Substitutions in an antibody Fv against a Massilia DUF3168 protein

The target was a DUF3168 domain-containing protein from Massilia, or possibly one domain of it. The site covered its N-terminal helix, the following loop and strand, and a second loop further along the chain.

Target sequence: MSTLIIRALLAGAADLGVPDSQILSGAPQATPAALPALYVAELDCVPEPGAGTRGDAALVTARVQVTAVSTGYDQTKTLLASVRRACNLQSGRIAGLDVVSVVREQTGPDVTDDAGAFRQSLDFGVTYYEAD

Starting Fv: VH: QVQLVQSGAEVKKPGESVKVSCKASGYTFTDYPIHWVRQAPGQGLEWMGWIVIKYGLTQYNEKFKGRVTITADKSTSTAYMELSSLRSEDTAVYYCARGLLSLQYWGQGTTVTVSS VL: DIQMTQSPSSLSASVGDRVTITCKASQNINSRLAWYQQKPGKAPKLLISSASNLQSGVPSRFSGSGSGTDFTLTISSLQPEDFATYFCQQHYNDLYTFGQGTKVEIK

Backbone model:
Amino acid sequence: MSTLIIRALLAGAADLGVPDSQILSGAPQATPAALPALYVAELDCVPEPGAGTRGDAALVTARVQVTAVSTGYDQTKTLLASVRRACNLQSGRIAGLDVVSVVREQTGPDVTDDAGAFRQSLDFGVTYYEAD
Amino acid sequence: QVQLVQSGAEVKKPGESVKVSCKASGYTFTDYPIHWVRQAPGQGLEWMGWIVIKYGLTQYNEKFKGRVTITADKSTSTAYMELSSLRSEDTAVYYCARGLLSLQYWGQGTTVTVSS
Amino acid sequence: DIQMTQSPSSLSASVGDRVTITCKASQNINSRLAWYQQKPGKAPKLLISSASNLQSGVPSRFSGSGSGTDFTLTISSLQPEDFATYFCQQHYNDLYTFGQGTKVEIK
Repeated sequence: MSTLIIRALLAGAADLGVPDSQILSGAPQATPAALPALYVAELDCVPEPGAGTRGDAALVTARVQVTAVSTGYDQTKTLLASVRRACNLQSGRIAGLDVVSVVREQTGPDVTDDAGAFRQSLDFGVTYYEAD
Repeated sequence: QVQLVQSGAEVKKPGESVKVSCKASGYTFTDYPIHWVRQAPGQGLEWMGWIVIKYGLTQYNEKFKGRVTITADKSTSTAYMELSSLRSEDTAVYYCARGLLSLQYWGQGTTVTVSS
Repeated sequence: DIQMTQSPSSLSASVGDRVTITCKASQNINSRLAWYQQKPGKAPKLLISSASNLQSGVPSRFSGSGSGTDFTLTISSLQPEDFATYFCQQHYNDLYTFGQGTKVEIK
């Protein structure tokens, strides 16, 4: 569910310049047909120790990776800056879920894939109440 | 070529139920939510609810007070909306739409007429 | 529940006119607002997301602005194909409330 939170924040961002159809689930595999694209993948998800529940929902923290893929190095950097602005320090009711915090974590290395596309990732810690 | 193709028009009596289908193609069905929106004759758009298909997460407009049920069948790439205890004011065109937040792709609509 | 109020409810305009439609939210929704166009007998079409993000294939005469509670859709030079009903929709919370619509008619 954490990837839905991040994809919703990205889709709602005014300055992103990436349509919903290019905000994809999962880790990047091959270069997508339409660029620029964003891939949103959950790397792990753990319960918060000692936190209570809220109804049937438990408090969890997920590590979510956003990978930008584009045809230009500077375009990739600009896109990740927009991703950071859209997601970092967000909270509240997002995509029907109660989100406590979204916090920027590490930035991955610059990568060029086999098709010559530029890629870079940015991680977020997403703390929210996960319903079963 | 994203497409959402809905089932055909229905005529119902008050107190009955209707189940409208929405078959999706041209994308990975589980990657995007499906919303249901209705429009009574000469009226505006009214959001009914959505399903996040990957997780089976549903949210509904409280106006319908448990009369609406939204489901999906991953094997056929088809979403469904069932509205029970029909009233004459439920006469409307019912749309399915795909989108994370804003609704980029829409079905053709399904006319449901509730008459005594 | 976030209420969305459009004004005017209808307007008459001539081809070439500048048309402005407003949408007011009952609370701060940041920039999380979409605009749709609907022609009779057709499904709505998304024009603008996130208050100002013009969708692919939508003519550049359409623009959106605003943040917080007050939002505007502008058609800089009205064309014959723009006679339609326009809806705003908030996508800030999980209720996705539409405005009541604004009908744009030929004068």

Binder residues carry HC (heavy chain) or LC (light chain), numbered sequentially along each; unprefixed residues are the target's. Initially, HC Leu100 and HC Leu101 lay against the helix, HC Trp50 rested on Ala95, and LC Asp94 formed a salt bridge with Arg93. Nothing was measured in the lab; structures and outcomes alike were computed.

1. The first candidate carried HC Arg98→Thr, replacing a CDR-H3 arginine that grazed Ser21. Under this substitution, predicted affinity fell steeply, and the starting design remained the parent. No reliable binding mode emerged. With so little direct contact, the arginine probably mattered for supporting its own loop.

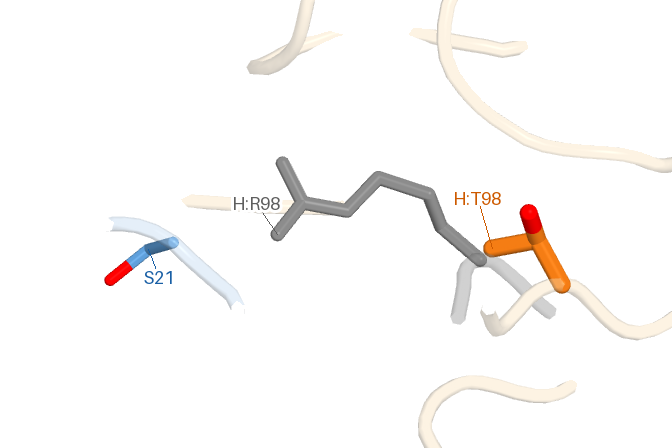
HC Arg98→Thr beside Ser21, with the old side chain gray, the new one orange and the target blue. Dashes in these pictures mark polar contacts in a single prediction; the discussion ignores those that don't recur across predictions.

2. HC Phe29→Asp replaced a CDR-H1 ring with no persistent target contact. This variant's predicted binding outperformed the parent's, and it was carried forward. The aspartate only brushed Ser25, but HC Asp31 gained a salt bridge to Arg7 and HC Trp50 reached Gly96, while HC Leu100 released Asp20. The benefit was plausibly indirect, through a resettled loop.

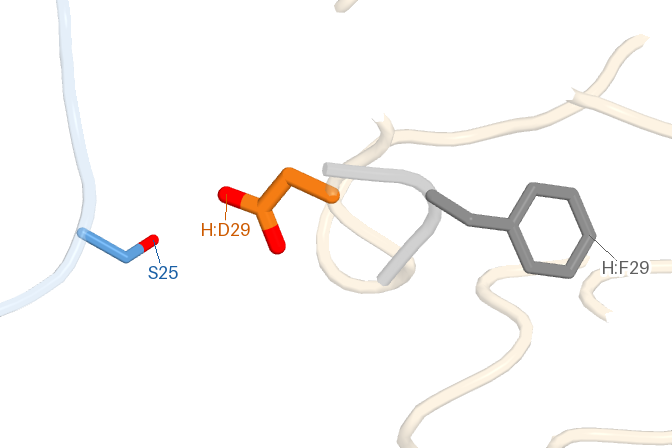
HC Phe29→Asp beside Ser25.

3. HC Leu100→Val shortened a CDR-H3 side chain lying against Arg7 and Ala11. Afterward, the binder was predicted to hold the target far more loosely than the parent did. The variant could not be placed with confidence. In these surroundings, the shorter, beta-branched valine may have fitted the helix poorly.

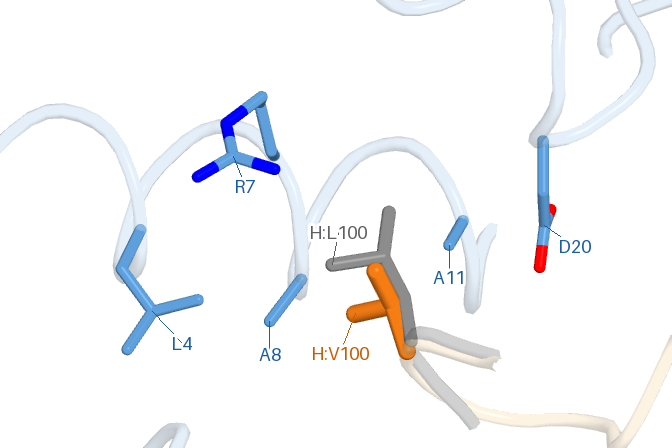
HC Leu100→Val laid onto the parent's pose, near Arg7, Ala8 and Ala11.

4. HC Gln104→Asn trimmed an amide side chain that skimmed Asp20 and Ser21. With it, the binder was expected to bind more tightly, and it became the parent. Asparagine made the same marginal contacts, which left the gain unexplained.

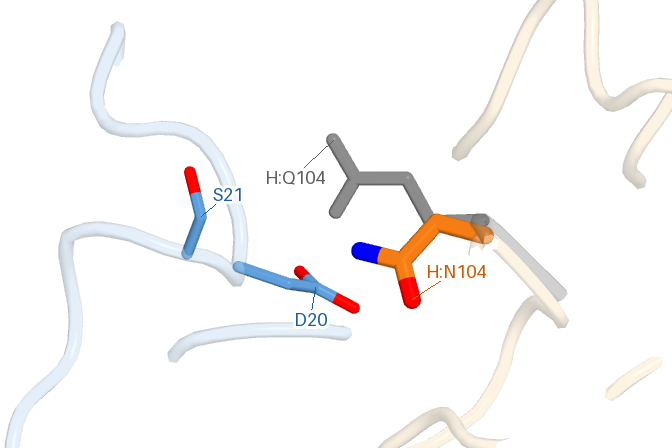
HC Gln104→Asn beside Asp20 and Ser21.

5. HC Leu100→Val came up on this new parent, where the leucine still met Arg7 and Ala11. The variant lost much of its predicted affinity and was set aside. Its placement was again uncertain, suggesting that this loop still depended on leucine's reach.

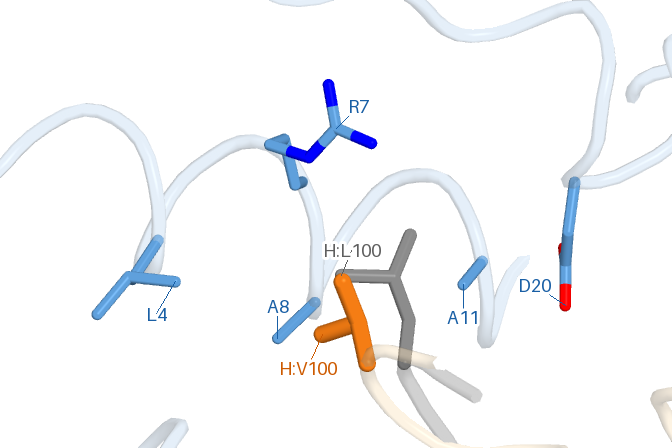
HC Leu100→Val among Leu4, Arg7, Ala8, Ala11 and Asp20.

6. HC Pro33→Phe/HC Leu100→Val/HC Leu101→Gly altered a proline touching Leu4, a leucine on Arg7 and Ala11, and a leucine on Ala11. The predictions had this binder gripping more avidly, and all three were kept. Phenylalanine spanned Leu4 and Ala95, valine met Arg7 and Ala8, and glycine scarcely reached Ala11. LC His91 settled onto Ala11 and LC Asp94 engaged Ala95, although HC Asp31 lost its salt bridge. The ring and the room left by glycine may have reseated the helix so that valine fitted, but no single substitution could be credited.

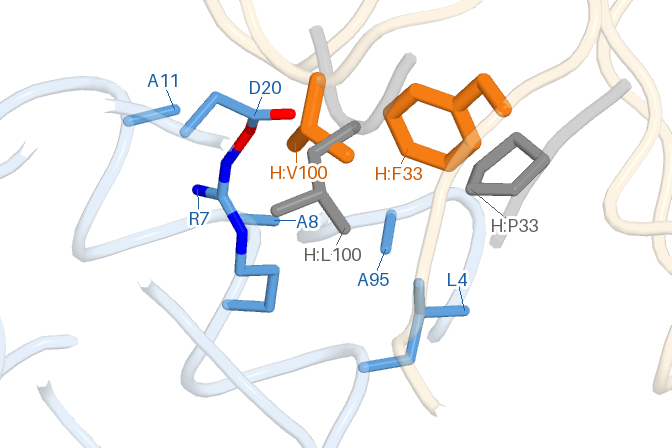
HC Pro33→Phe/HC Leu100→Val with Leu4, Arg7, Ala8, Ala11 and Ala95.

7. HC Phe33→Glu/HC Tyr55→Leu/LC Ser52→Gly replaced a ring on Leu4 and Ala95, a ring on Met1 and Leu4, and a serine grazing Ala14. Under these substitutions, computed affinity hardly moved, and the parent stayed. Of the new residues, only leucine held a contact, with Met1. Fresh packing elsewhere, including HC Lys54 on Met1 and HC Leu57 on Gly96, perhaps offset the losses.

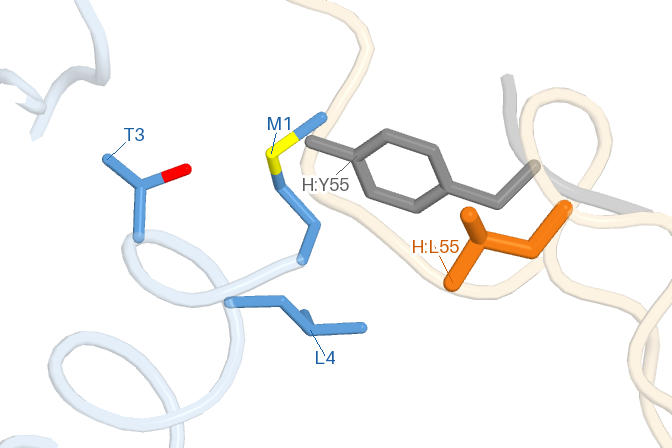
HC Tyr55→Leu near Met1, Thr3 and Leu4.

8. Next came HC Asp29→Leu/HC Thr30→Val/LC Arg32→Leu. The aspartate had rested on Ser25, the threonine had skirted Ile23 through Ser25, and the arginine had covered Gly12 while hydrogen-bonding to the Ala8 backbone. The variant's predicted binding fell far short of the parent's. No dependable complex was found. Hydrophobic side chains probably suited these partly polar surroundings badly, though their individual effects could not be separated.

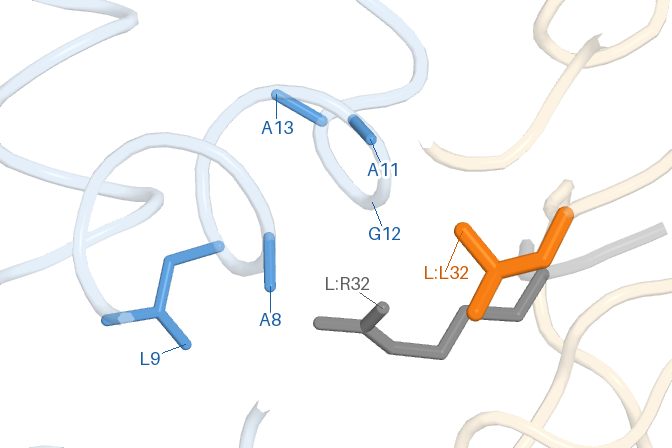
LC Arg32→Leu near Ala8, Ala11 and Gly12.

9. LC Asn93→Ile changed a CDR-L3 residue in glancing contact with Arg93. After this substitution, the modelled binder held on far more loosely than the parent. Isoleucine made the same faint contact, and hydrogen bonds even appeared elsewhere, so the contacts did not explain the drop.

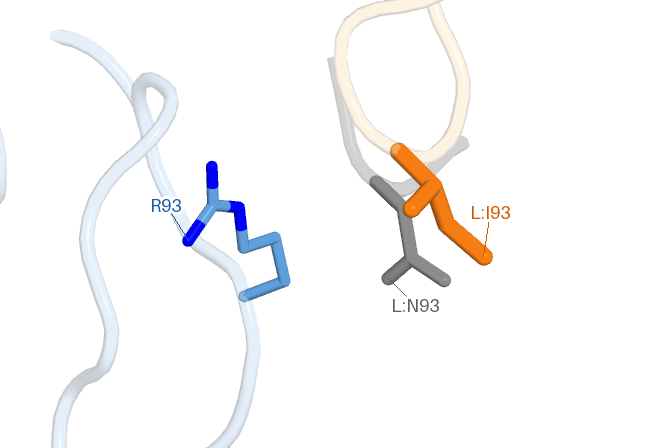
LC Asn93→Ile beside the target's Arg93.

10. HC Gly101→Ala added a methyl where glycine just reached Ala11. With it, the binder was expected to bind much less tightly. Alanine pressed against Ala11, while LC His91 lost that contact and HC Trp50 came off Ala95. Leucine had been accommodated here earlier, so the rearranged interface had presumably left little room for a side chain.

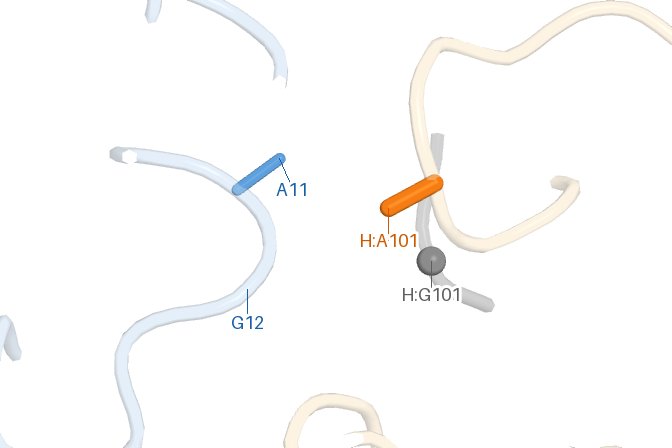
HC Gly101→Ala beside Ala11 and Gly12.

11. HC Lys54→Tyr/LC Leu54→Met exchanged two residues lacking lasting target contacts. The variant gained predicted affinity and became the parent. Tyrosine stayed clear of the target and methionine merely brushed Pro19. However, HC Tyr27 packed against Ser25, HC Asp31 regained its Arg7 salt bridge, and HC Tyr32 hydrogen-bonded to Arg7. The pair seemingly acted indirectly, with neither contribution isolated.

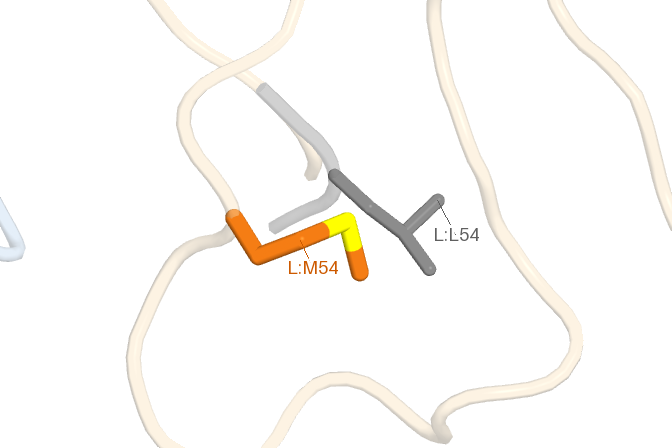
LC Leu54→Met, with no target residue close enough to draw.

12. LC His91→Ser removed a ring lying on Ala11. In the prediction, this candidate bound less avidly than the parent. Serine made no stable contact, probably being too short. CDR-H1 also shifted its contacts, with HC Asp29 taking over the Arg7 salt bridge from HC Asp31.

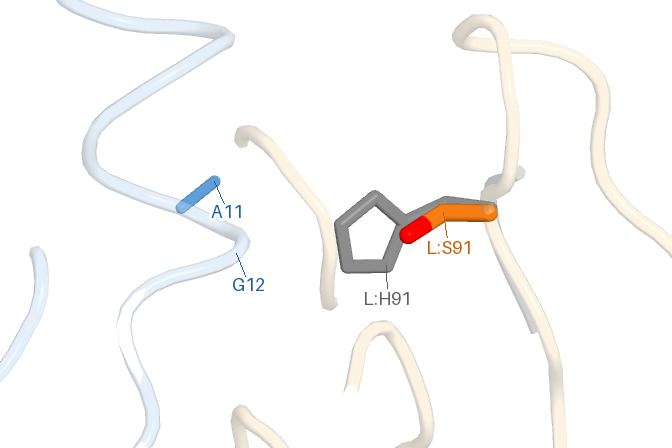
LC His91→Ser beside Ala11 and Gly12.

13. HC Tyr55→Lys replaced the CDR-H2 ring covering Met1 and Leu4. Under this substitution, predicted affinity moved sharply downward. Lysine retained only Met1. So had leucine in candidate 7, without an overall penalty, so either charge was unwelcome on this hydrophobic patch or leucine's companion substitutions had compensated.

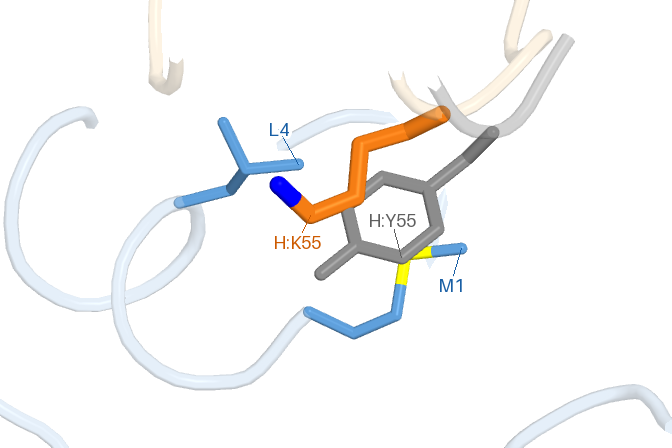
HC Tyr55→Lys beside Met1 and Leu4.

14. HC Trp50→Tyr exchanged the indole resting on Ala95 and Gly96. The variant's computed binding underperformed the parent's by a wide margin. Tyrosine only grazed both residues. Alanine and glycine leave the backbone exposed, and the broader indole likely covered that surface better.

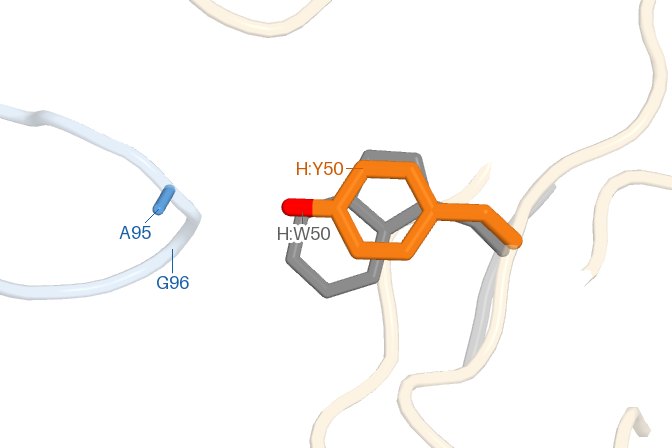
HC Trp50→Tyr beside Ala95 and Gly96.

15. HC Thr28→Leu/HC Asp31→Glu changed a threonine skimming Ser25 and an aspartate that hydrogen-bonded to Thr3 and Ser25 while pairing with Arg7. Afterward, the binder was predicted to hold on more loosely than the parent. Leucine found no regular partner, and glutamate kept only the Thr3 bond. Its extra methylene may have misplaced the carboxylate, although leucine could have shared the blame.

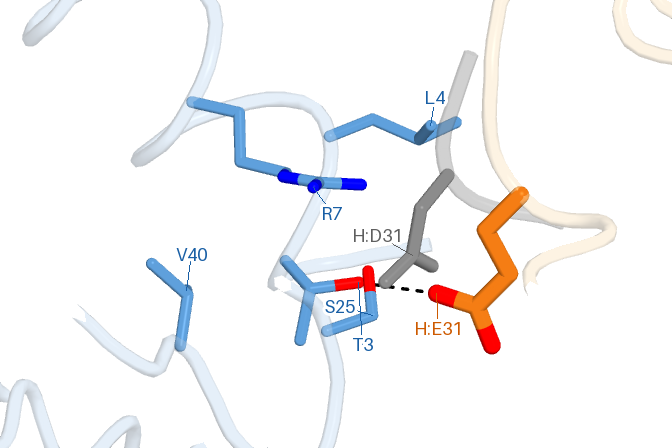
HC Asp31→Glu among Thr3, Arg7 and Ser25.

16. HC Asp31→His altered that same partner of Thr3, Arg7 and Ser25 on its own. With histidine, the binder was expected to bind far less tightly. The ring only brushed Leu4 and Ser25, and HC Tyr32 lost its hydrogen bonds to Arg7 and Ile23. This polar cluster apparently preferred a compact negative charge.

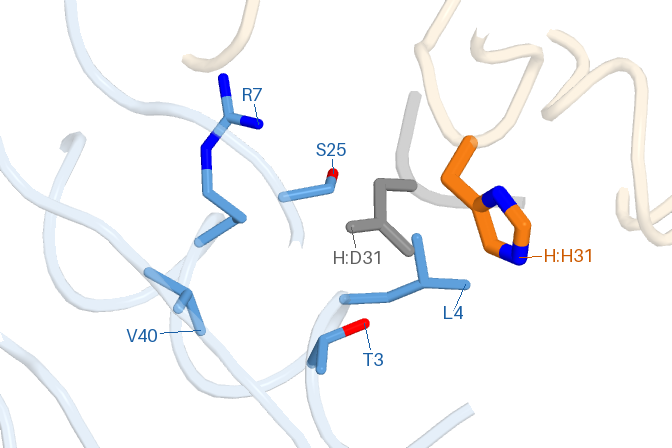
HC Asp31→His among Thr3, Leu4, Arg7 and Ser25.

17. LC His91→Val put a branched aliphatic group in place of the ring on Ala11. The variant lost a great deal of predicted affinity relative to the parent. Like serine, valine failed to hold Ala11, and the Arg7 salt bridge passed to HC Asp29. Hydrophobicity alone seemed no replacement for histidine's reach and flat shape.

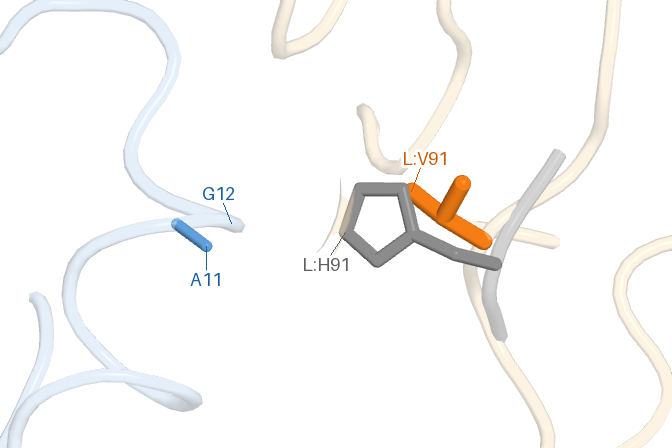
LC His91→Val beside Ala11 and Gly12.

The best design was candidate 11, predicted to bind far better than the start. It carried HC Phe29→Asp/HC Pro33→Phe/HC Lys54→Tyr/HC Leu100→Val/HC Leu101→Gly/HC Gln104→Asn/LC Leu54→Met, and its interface was modelled with confidence.

Final Fv: VH: QVQLVQSGAEVKKPGESVKVSCKASGYTDTDYFIHWVRQAPGQGLEWMGWIVIYYGLTQYNEKFKGRVTITADKSTSTAYMELSSLRSEDTAVYYCARGVGSLNYWGQGTTVTVSS VL: DIQMTQSPSSLSASVGDRVTITCKASQNINSRLAWYQQKPGKAPKLLISSASNMQSGVPSRFSGSGSGTDFTLTISSLQPEDFATYFCQQHYNDLYTFGQGTKVEIK

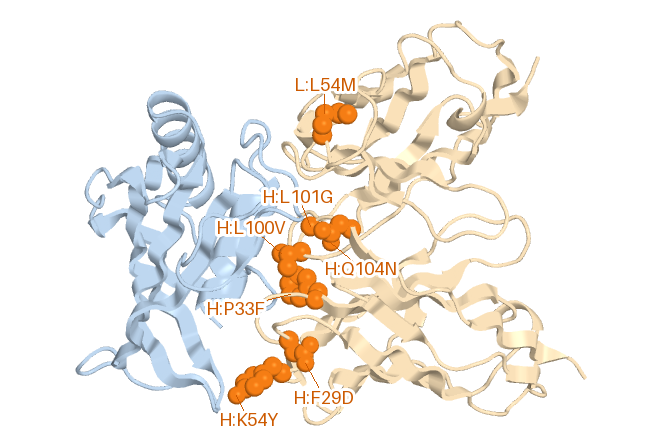
The final complex, with the target pale blue, the binder pale orange and the substituted side chains as orange spheres.

Against this target, the predictions favored a short acid at HC 31, linking Thr3, Arg7 and Ser25, with HC Tyr27 and HC Tyr32 alongside. They favored tryptophan at HC 50 over Ala95 and Gly96, and an uncharged packing residue such as tyrosine at HC 55 on Met1 and Leu4. HC Phe33 bridged those patches, though it was replaceable in one combination. Along the helix, the preferred arrangement joined HC Val100 and HC Gly101 with LC His91 on Ala11 and LC Arg32 on the Ala8 backbone, while polar CDR-L2 residues hydrogen-bonded along the stretch from Ala11 to Gln22.

The predictions disfavored histidine at HC 31, a smaller ring at HC 50, lysine at HC 55, short side chains at LC 91, and even a methyl added to HC Gly101. Valine at HC 100 was favored only alongside HC Phe33 and HC Gly101. HC Arg98 and LC Asn93 were best retained, however little they touched the target.